The target is a bacterial DUF5615 domain-containing protein.

Target sequence: MKLLLDQGLPRSASTLLSAKGIDTIHVGEIGLSSAQDREILEKAGENGYVVVTLDADFHTLLAFTEAVYPSVIRIRIEGLRAEALTNLLVNTITECEQDLIEGSAVIIEPHRIRLRRLPLLNSI

Starting minibinder: MELKFPENGEITAEEKEGKNTYKVRLISKDNKYKLILEANKGKYREIRLQGKEKKEVYKNLKKLSKKELKELEKVLKKLQ

Backbone model:
Amino acid sequence: MKLLLDQGLPRSASTLLSAKGIDTIHVGEIGLSSAQDREILEKAGENGYVVVTLDADFHTLLAFTEAVYPSVIRIRIEGLRAEALTNLLVNTITECEQDLIEGSAVIIEPHRIRLRRLPLLNSI
Amino acid sequence: MELKFPENGEITAEEKEGKNTYKVRLISKDNKYKLILEANKGKYREIRLQGKEKKEVYKNLKKLSKKELKELEKVLKKLQ
Repeated sequence: MKLLLDQGLPRSASTLLSAKGIDTIHVGEIGLSSAQDREILEKAGENGYVVVTLDADFHTLLAFTEAVYPSVIRIRIEGLRAEALTNLLVNTITECEQDLIEGSAVIIEPHRIRLRRLPLLNSI
Repeated sequence: MELKFPENGEITAEEKEGKNTYKVRLISKDNKYKLILEANKGKYREIRLQGKEKKEVYKNLKKLSKKELKELEKVLKKLQ
């Protein structure tokens, strides 16, 4: 399982996650800091990354294109520092690994995790 | 509502309505309670709730939409 952290997430989390055995890079490490969300999804799909983001635009793009990959994790919890973010993602991956391998859109909220198998159809 | 969580481990219930399947998993482990709600209506969907106390799980279960709760009503009743 490989993660690609979007621009809004702390770059240091990629180091913390990698130290826990989860291959992780940040968009800034591969020159995608200013890339459009579509380009990030394309790169993630080509390289087998799960995209991690704070915003809704990736889910919207997945629904619009009816894509079956890559998986996307959207975090809707404010104020997460790199360590807390790392622990959250380790837990989510432990709980949802097979779903993320098969193609899923995951939303992490303060009180729940919502998961939908891709493709996201417009009838959501 | 109250659900019959095991003392330790996991129990499940499943309900089918035509081609749709609904499954609930109650998990008690490491002094935490988890409730996993699954629906497969051609598309697989899942909601995971947890807490250190059962009341926290029930509080968050009540925050689901009326439509979600109605869809899961029969399978949840099997575990009450």

All structures and binding outcomes here are computer predictions, not measurements.

## Mutant 1

The model estimates that changing the binder's K to L at position 34 and L to K at position 49 weakens binding. In the parent, K34 forms a salt bridge with target E95, and L49 rests against target R112. The mutant has no reliable pose, but it plausibly loses a charge pair while putting two positive charges together.

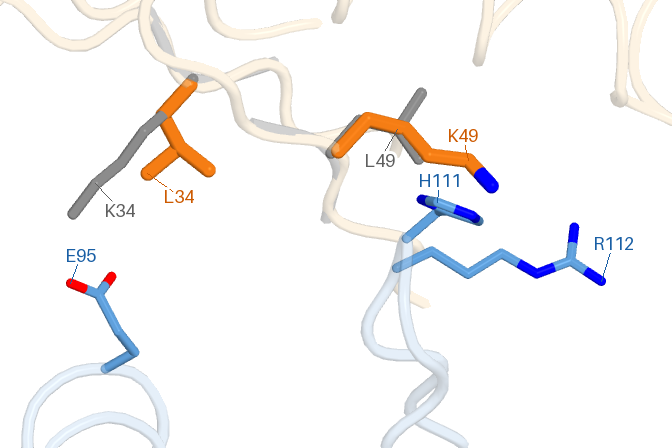
L49K and K34L overlaid on the parent's pose near target E95, H111 and R112, with old side chains gray, new ones orange and target residues blue. These views use one predicted model apiece and draw its polar contacts as dashes; a bond that most other predictions lack is treated as absent in the text.

## Mutant 2

With E to I at position 10, N to K at 40, R to F at 45 and L to I at 49, predicted binding is worse than the parent's. Binder positions 10 and 40 have no steady contacts to lose, while R45 and L49 touch target R116 and R112. Without a trustworthy pose, the cause stays open.

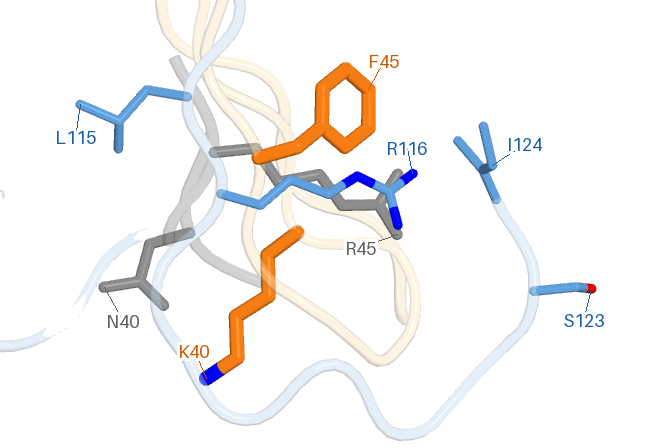
R45F and N40K with target L115, R116, S123 and I124.

## Mutant 3

If we introduce Y to S at position 44 and K to Y at 63, we expect looser binding. The parent's Y44 lies against target L115 and R117, whereas K63 only grazes the target. The mutant's placement is uncertain, but losing the ring at 44 seems the likelier cost.

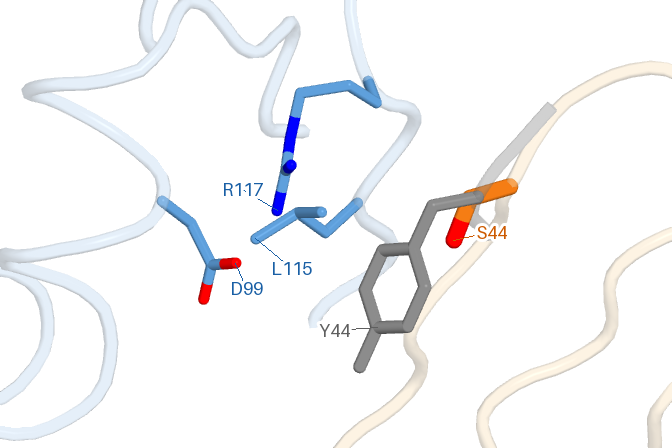
Y44S overlaid on the parent's pose near target D99, L115 and R117.

## Mutant 4

Following R to T at position 45 and E to P at 46, modelled binding drops sharply. E46, in the binder's fourth strand, shares a backbone hydrogen bond with target L115. Proline has no amide hydrogen and suits strands poorly, so it may break this pairing, though no dependable pose confirms that.

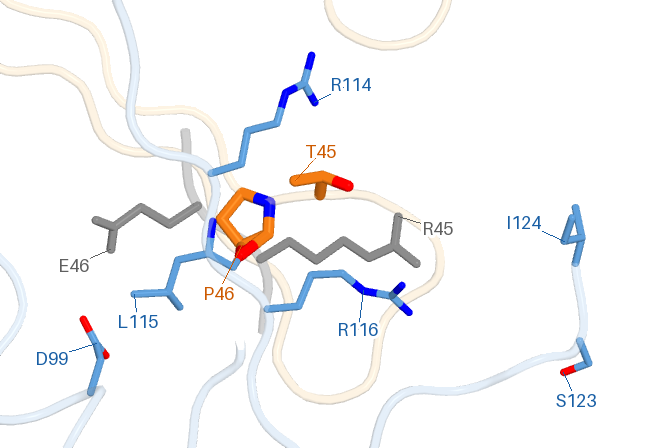
E46P and R45T with target D99, R114, L115 and R116.

## Mutant 5

The model estimates that R to I at position 45 with I to D at 47 diminishes binding. The parent's I47 sits against target R112 and R114. Aspartate might look attractive there, but arginine's long stem also offers nonpolar contact, which isoleucine may use better. The mutant's pose is unresolved.

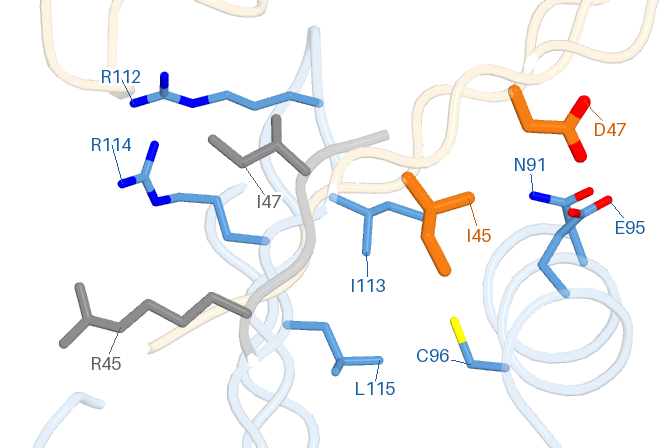
R45I and I47D overlaid on the parent's pose near target R112, I113, R114 and L115.

## Mutant 6

For E to L at position 46 and I to V at 47, the predicted interface is far worse than the parent's. Leucine removes a negative charge near target D99, but may fit poorly, and valine may lose contact with target R112 and R114. No reliable pose separates these possibilities.

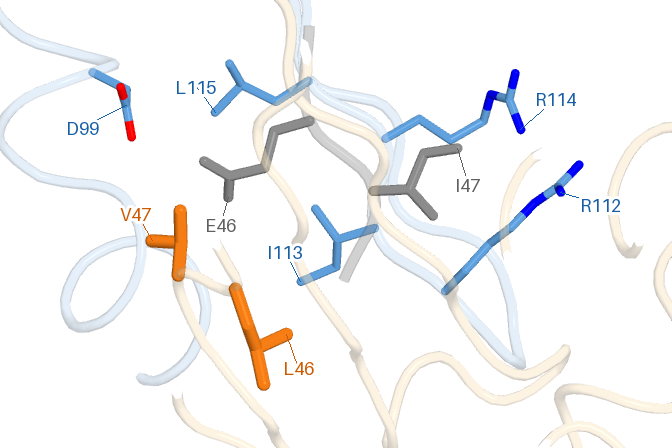
E46L and I47V overlaid on the parent's pose near target D99, R112, R114 and L115.

## Mutant 7

If we introduce E to S at position 46, R to I at 48, L to I at 49 and N to L at 60, we expect much tighter binding. This mutant becomes the parent.

S46 keeps the backbone bond to target L115 without placing an acid beside target D99. I48 gives up arginine's salt bridge and hydrogen bond to target E95, but still touches that residue and now nestles against target I113, keeping their backbone bond. I49 still meets target R112, while L60 only brushes target H111. Less repulsion and better nonpolar contact probably help, though no single mutation can take the credit.

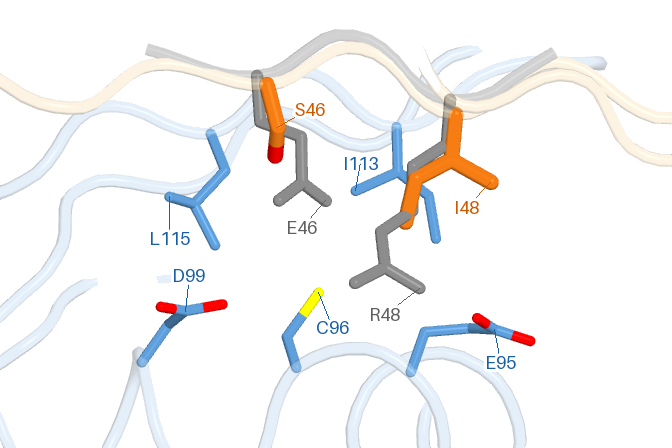
R48I and E46S with target E95, C96, D99, I113 and L115.

## Mutant 8

Following K to L at position 34, Y to E at 44, I to L at 47 and E to Q at 68, computed binding falls steeply. Binder positions 34 and 68 lose their salt bridges to target E95 and R114. The pose also shifts: L47 pairs with target I113, previously I48's partner, and S46 loses its backbone bond to target L115. New salt bridges, including one from E44 to target R116, apparently cannot compensate.

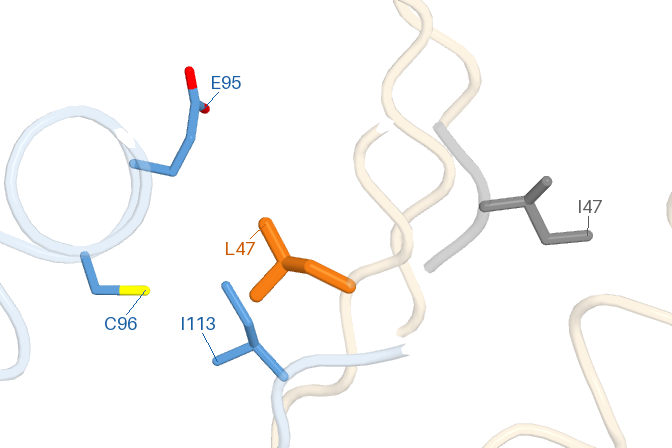
I47L near target E95, C96 and I113, with the parent overlaid on the new pose.

## Mutant 9

The model estimates that Y to V at position 44 and L to R at 60 reduce binding. V44 retains the backbone bond to target R117 but loses the ring's contacts with target L115 and R117. R60 settles against target H111, while binder I47 and E68 lose their hold on target R114. Backbone pairing alone seems insufficient at 44.

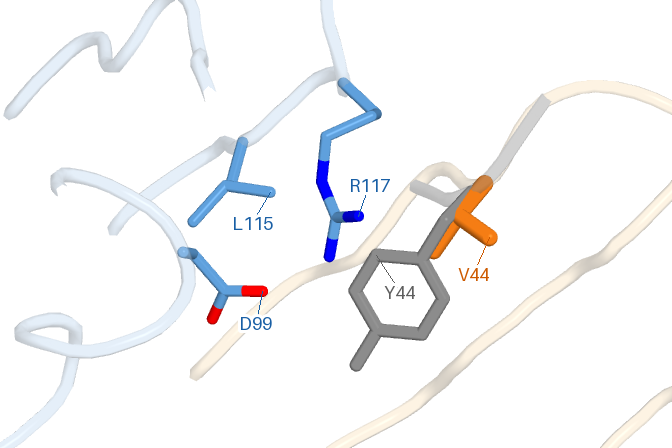
Y44V with target D99, L115 and R117.

## Mutant 10

With R to S at position 45 and S to A at 46, predicted binding is better than the parent's, and both mutations carry forward. S45 still touches target R116, without holding a positive charge beside it. A46 preserves the backbone bond to target L115. Relief of repulsion is a reasonable explanation, although alanine may contribute too.

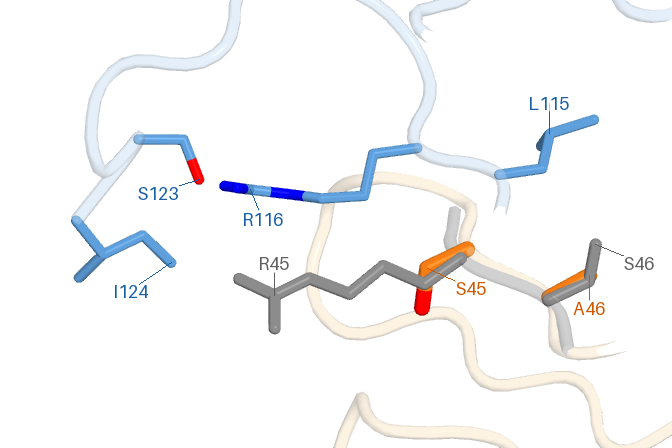
R45S and S46A with target L115, R116, S123 and I124.

## Mutant 11

If we introduce K to Y at position 34 and S to M at 45, we expect much looser binding. Y34 hardly reaches target E95, so that salt bridge is gone, while M45 maintains contact with target R116. The missing charge pair is the visible suspect, but added bulk at 45 could also matter.

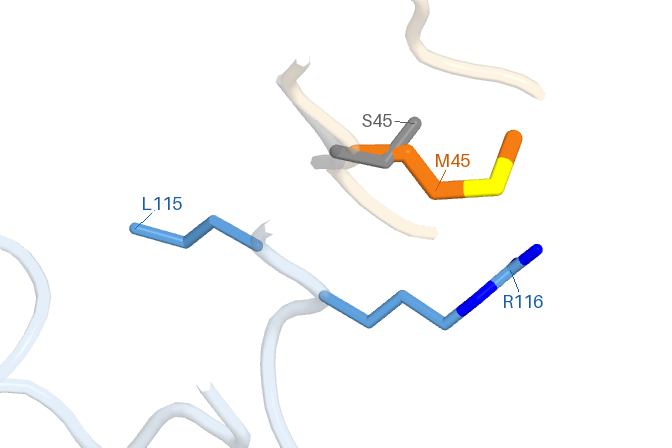
S45M with target L115 and R116.

## Mutant 12

Following Y to E at position 44 and I to W at 47, modelled binding is greatly reduced. The ring that covers target L115 and R117 disappears, and a much larger side chain replaces the isoleucine against target R114. Either could hurt, and the model cannot place this mutant reliably.

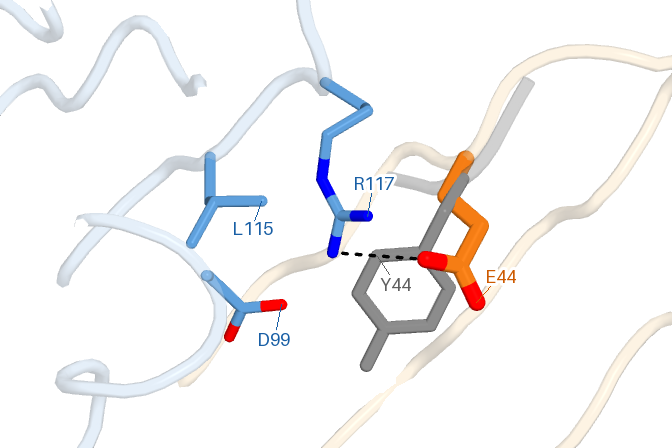
Y44E with target D99, L115 and R117.

## Mutant 13

The model estimates that K to R at position 41 and A to F at 46 weaken binding considerably. Position 41 has little contact either way. F46 presses against target C96 and L115, and binder Q50 gains a backbone bond to target H111. However, binder K34, Y44 and I48 lose packing against target E95, L115 and I113 respectively, suggesting that the ring crowds out its neighbours.

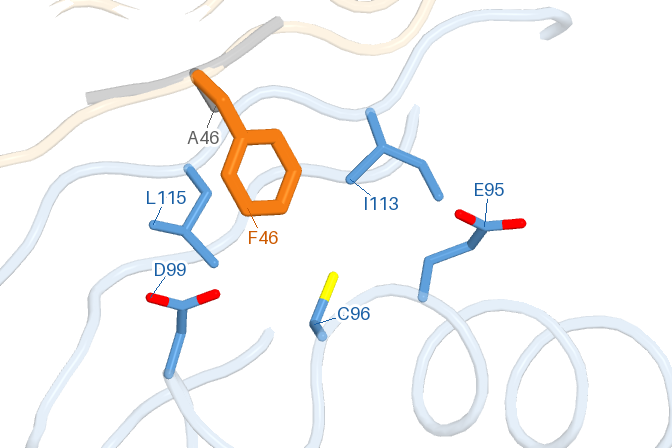
A46F with target E95, C96, D99, I113 and L115.

## Mutant 14

For S to Y at position 45 and I to R at 48, the predicted interface is far worse than the parent's. Arginine could restore the salt bridge to target E95, but it replaces the isoleucine lying against target I113. Tyrosine also adds bulk beside target R116. With no convincing pose, both explanations remain tentative.

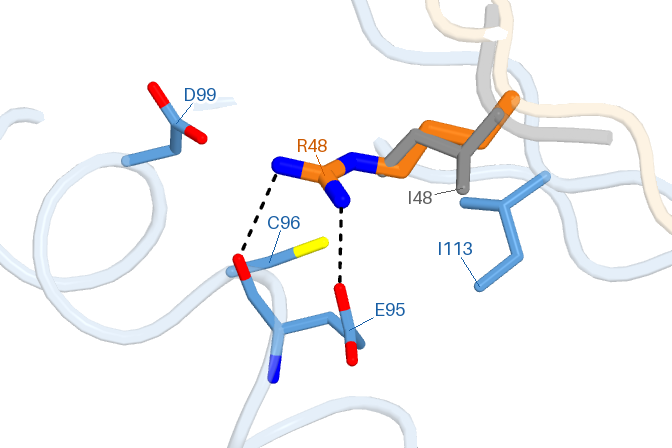
I48R with target E95, C96, D99 and I113.

## Mutant 15

If we introduce I to L at position 49 and Q to H at 50, we expect tighter binding, so this becomes the parent. Both old residues only skim the target. L49 now rests on target R112, and H50 lies against target H111 and hydrogen-bonds with it, including backbone to backbone. Together they appear to extend the strand pairing.

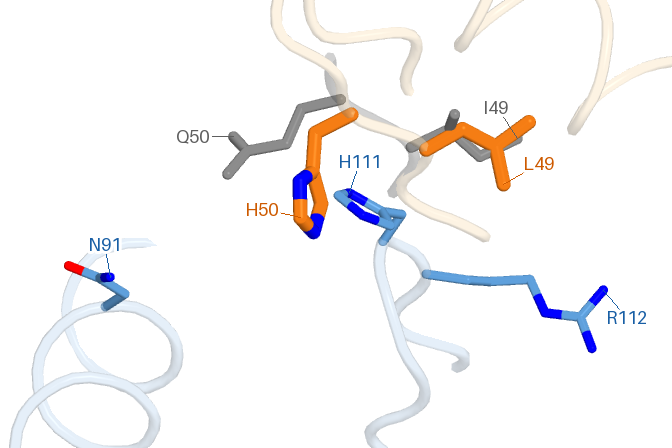
Q50H and I49L with target N91, H111 and R112.

## Mutant 16

Following K to I at position 43, S to M at 45, A to E at 46 and I to Q at 47, computed binding is far weaker. The parent's K43 touches target P119 and hydrogen-bonds to its backbone, a bond isoleucine's side chain cannot make. E46 would return an acid near target D99, and Q47 makes the contact with target R112 and R114 more polar. Any of these could contribute, as the pose is uncertain.

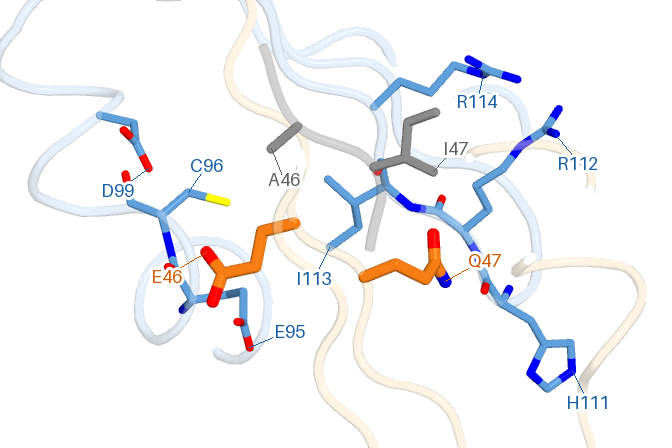
I47Q and A46E overlaid on the parent's pose near target D99, R112, I113 and R114.

## What the predictions favor

The best design overall is mutant 15: MELKFPENGEITAEEKEGKNTYKVRLISKDNKYKLILEANKGKYSAIILHGKEKKEVYKLLKKLSKKELKELEKVLKKLQ

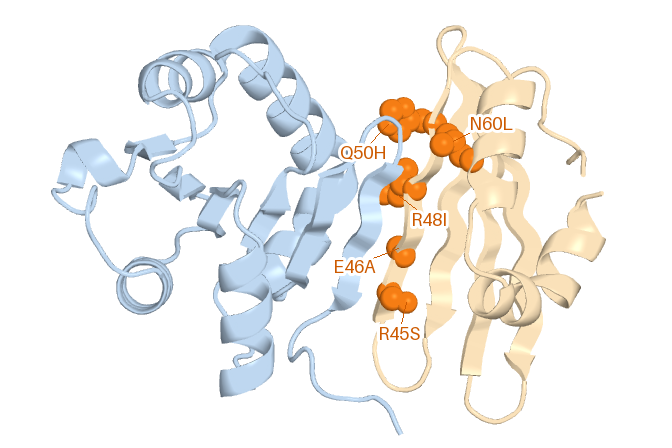
The final complex, with the target pale blue, the binder pale orange and side chains that differ from the start as orange spheres.

Its predicted binding is far better than the start's, and its interface is confidently modelled. It carries S45, A46, I48, H50 and L60, with position 49 back at leucine.

The predictions favor a binder strand paired along target residues 111 to 117, with backbone bonds from binder positions 44, 46, 48 and 50 to target R117, L115, I113 and H111. Along that strand, they favor an aromatic ring at 44, small uncharged residues at 45 and 46, isoleucines at 47 and 48, and leucine at 49 together with histidine at 50. Around it, binder K34 and E68 form salt bridges with target E95 and R114, while binder K43 and L60 touch target P119 and H111.

Because the mutations come in groups, each individual preference is an inference. With that caveat, the predictions argue against like charges facing target D99, R112 or R116, proline or bulk at 46, replacing Y44 or I47, and giving up the flanking salt bridges.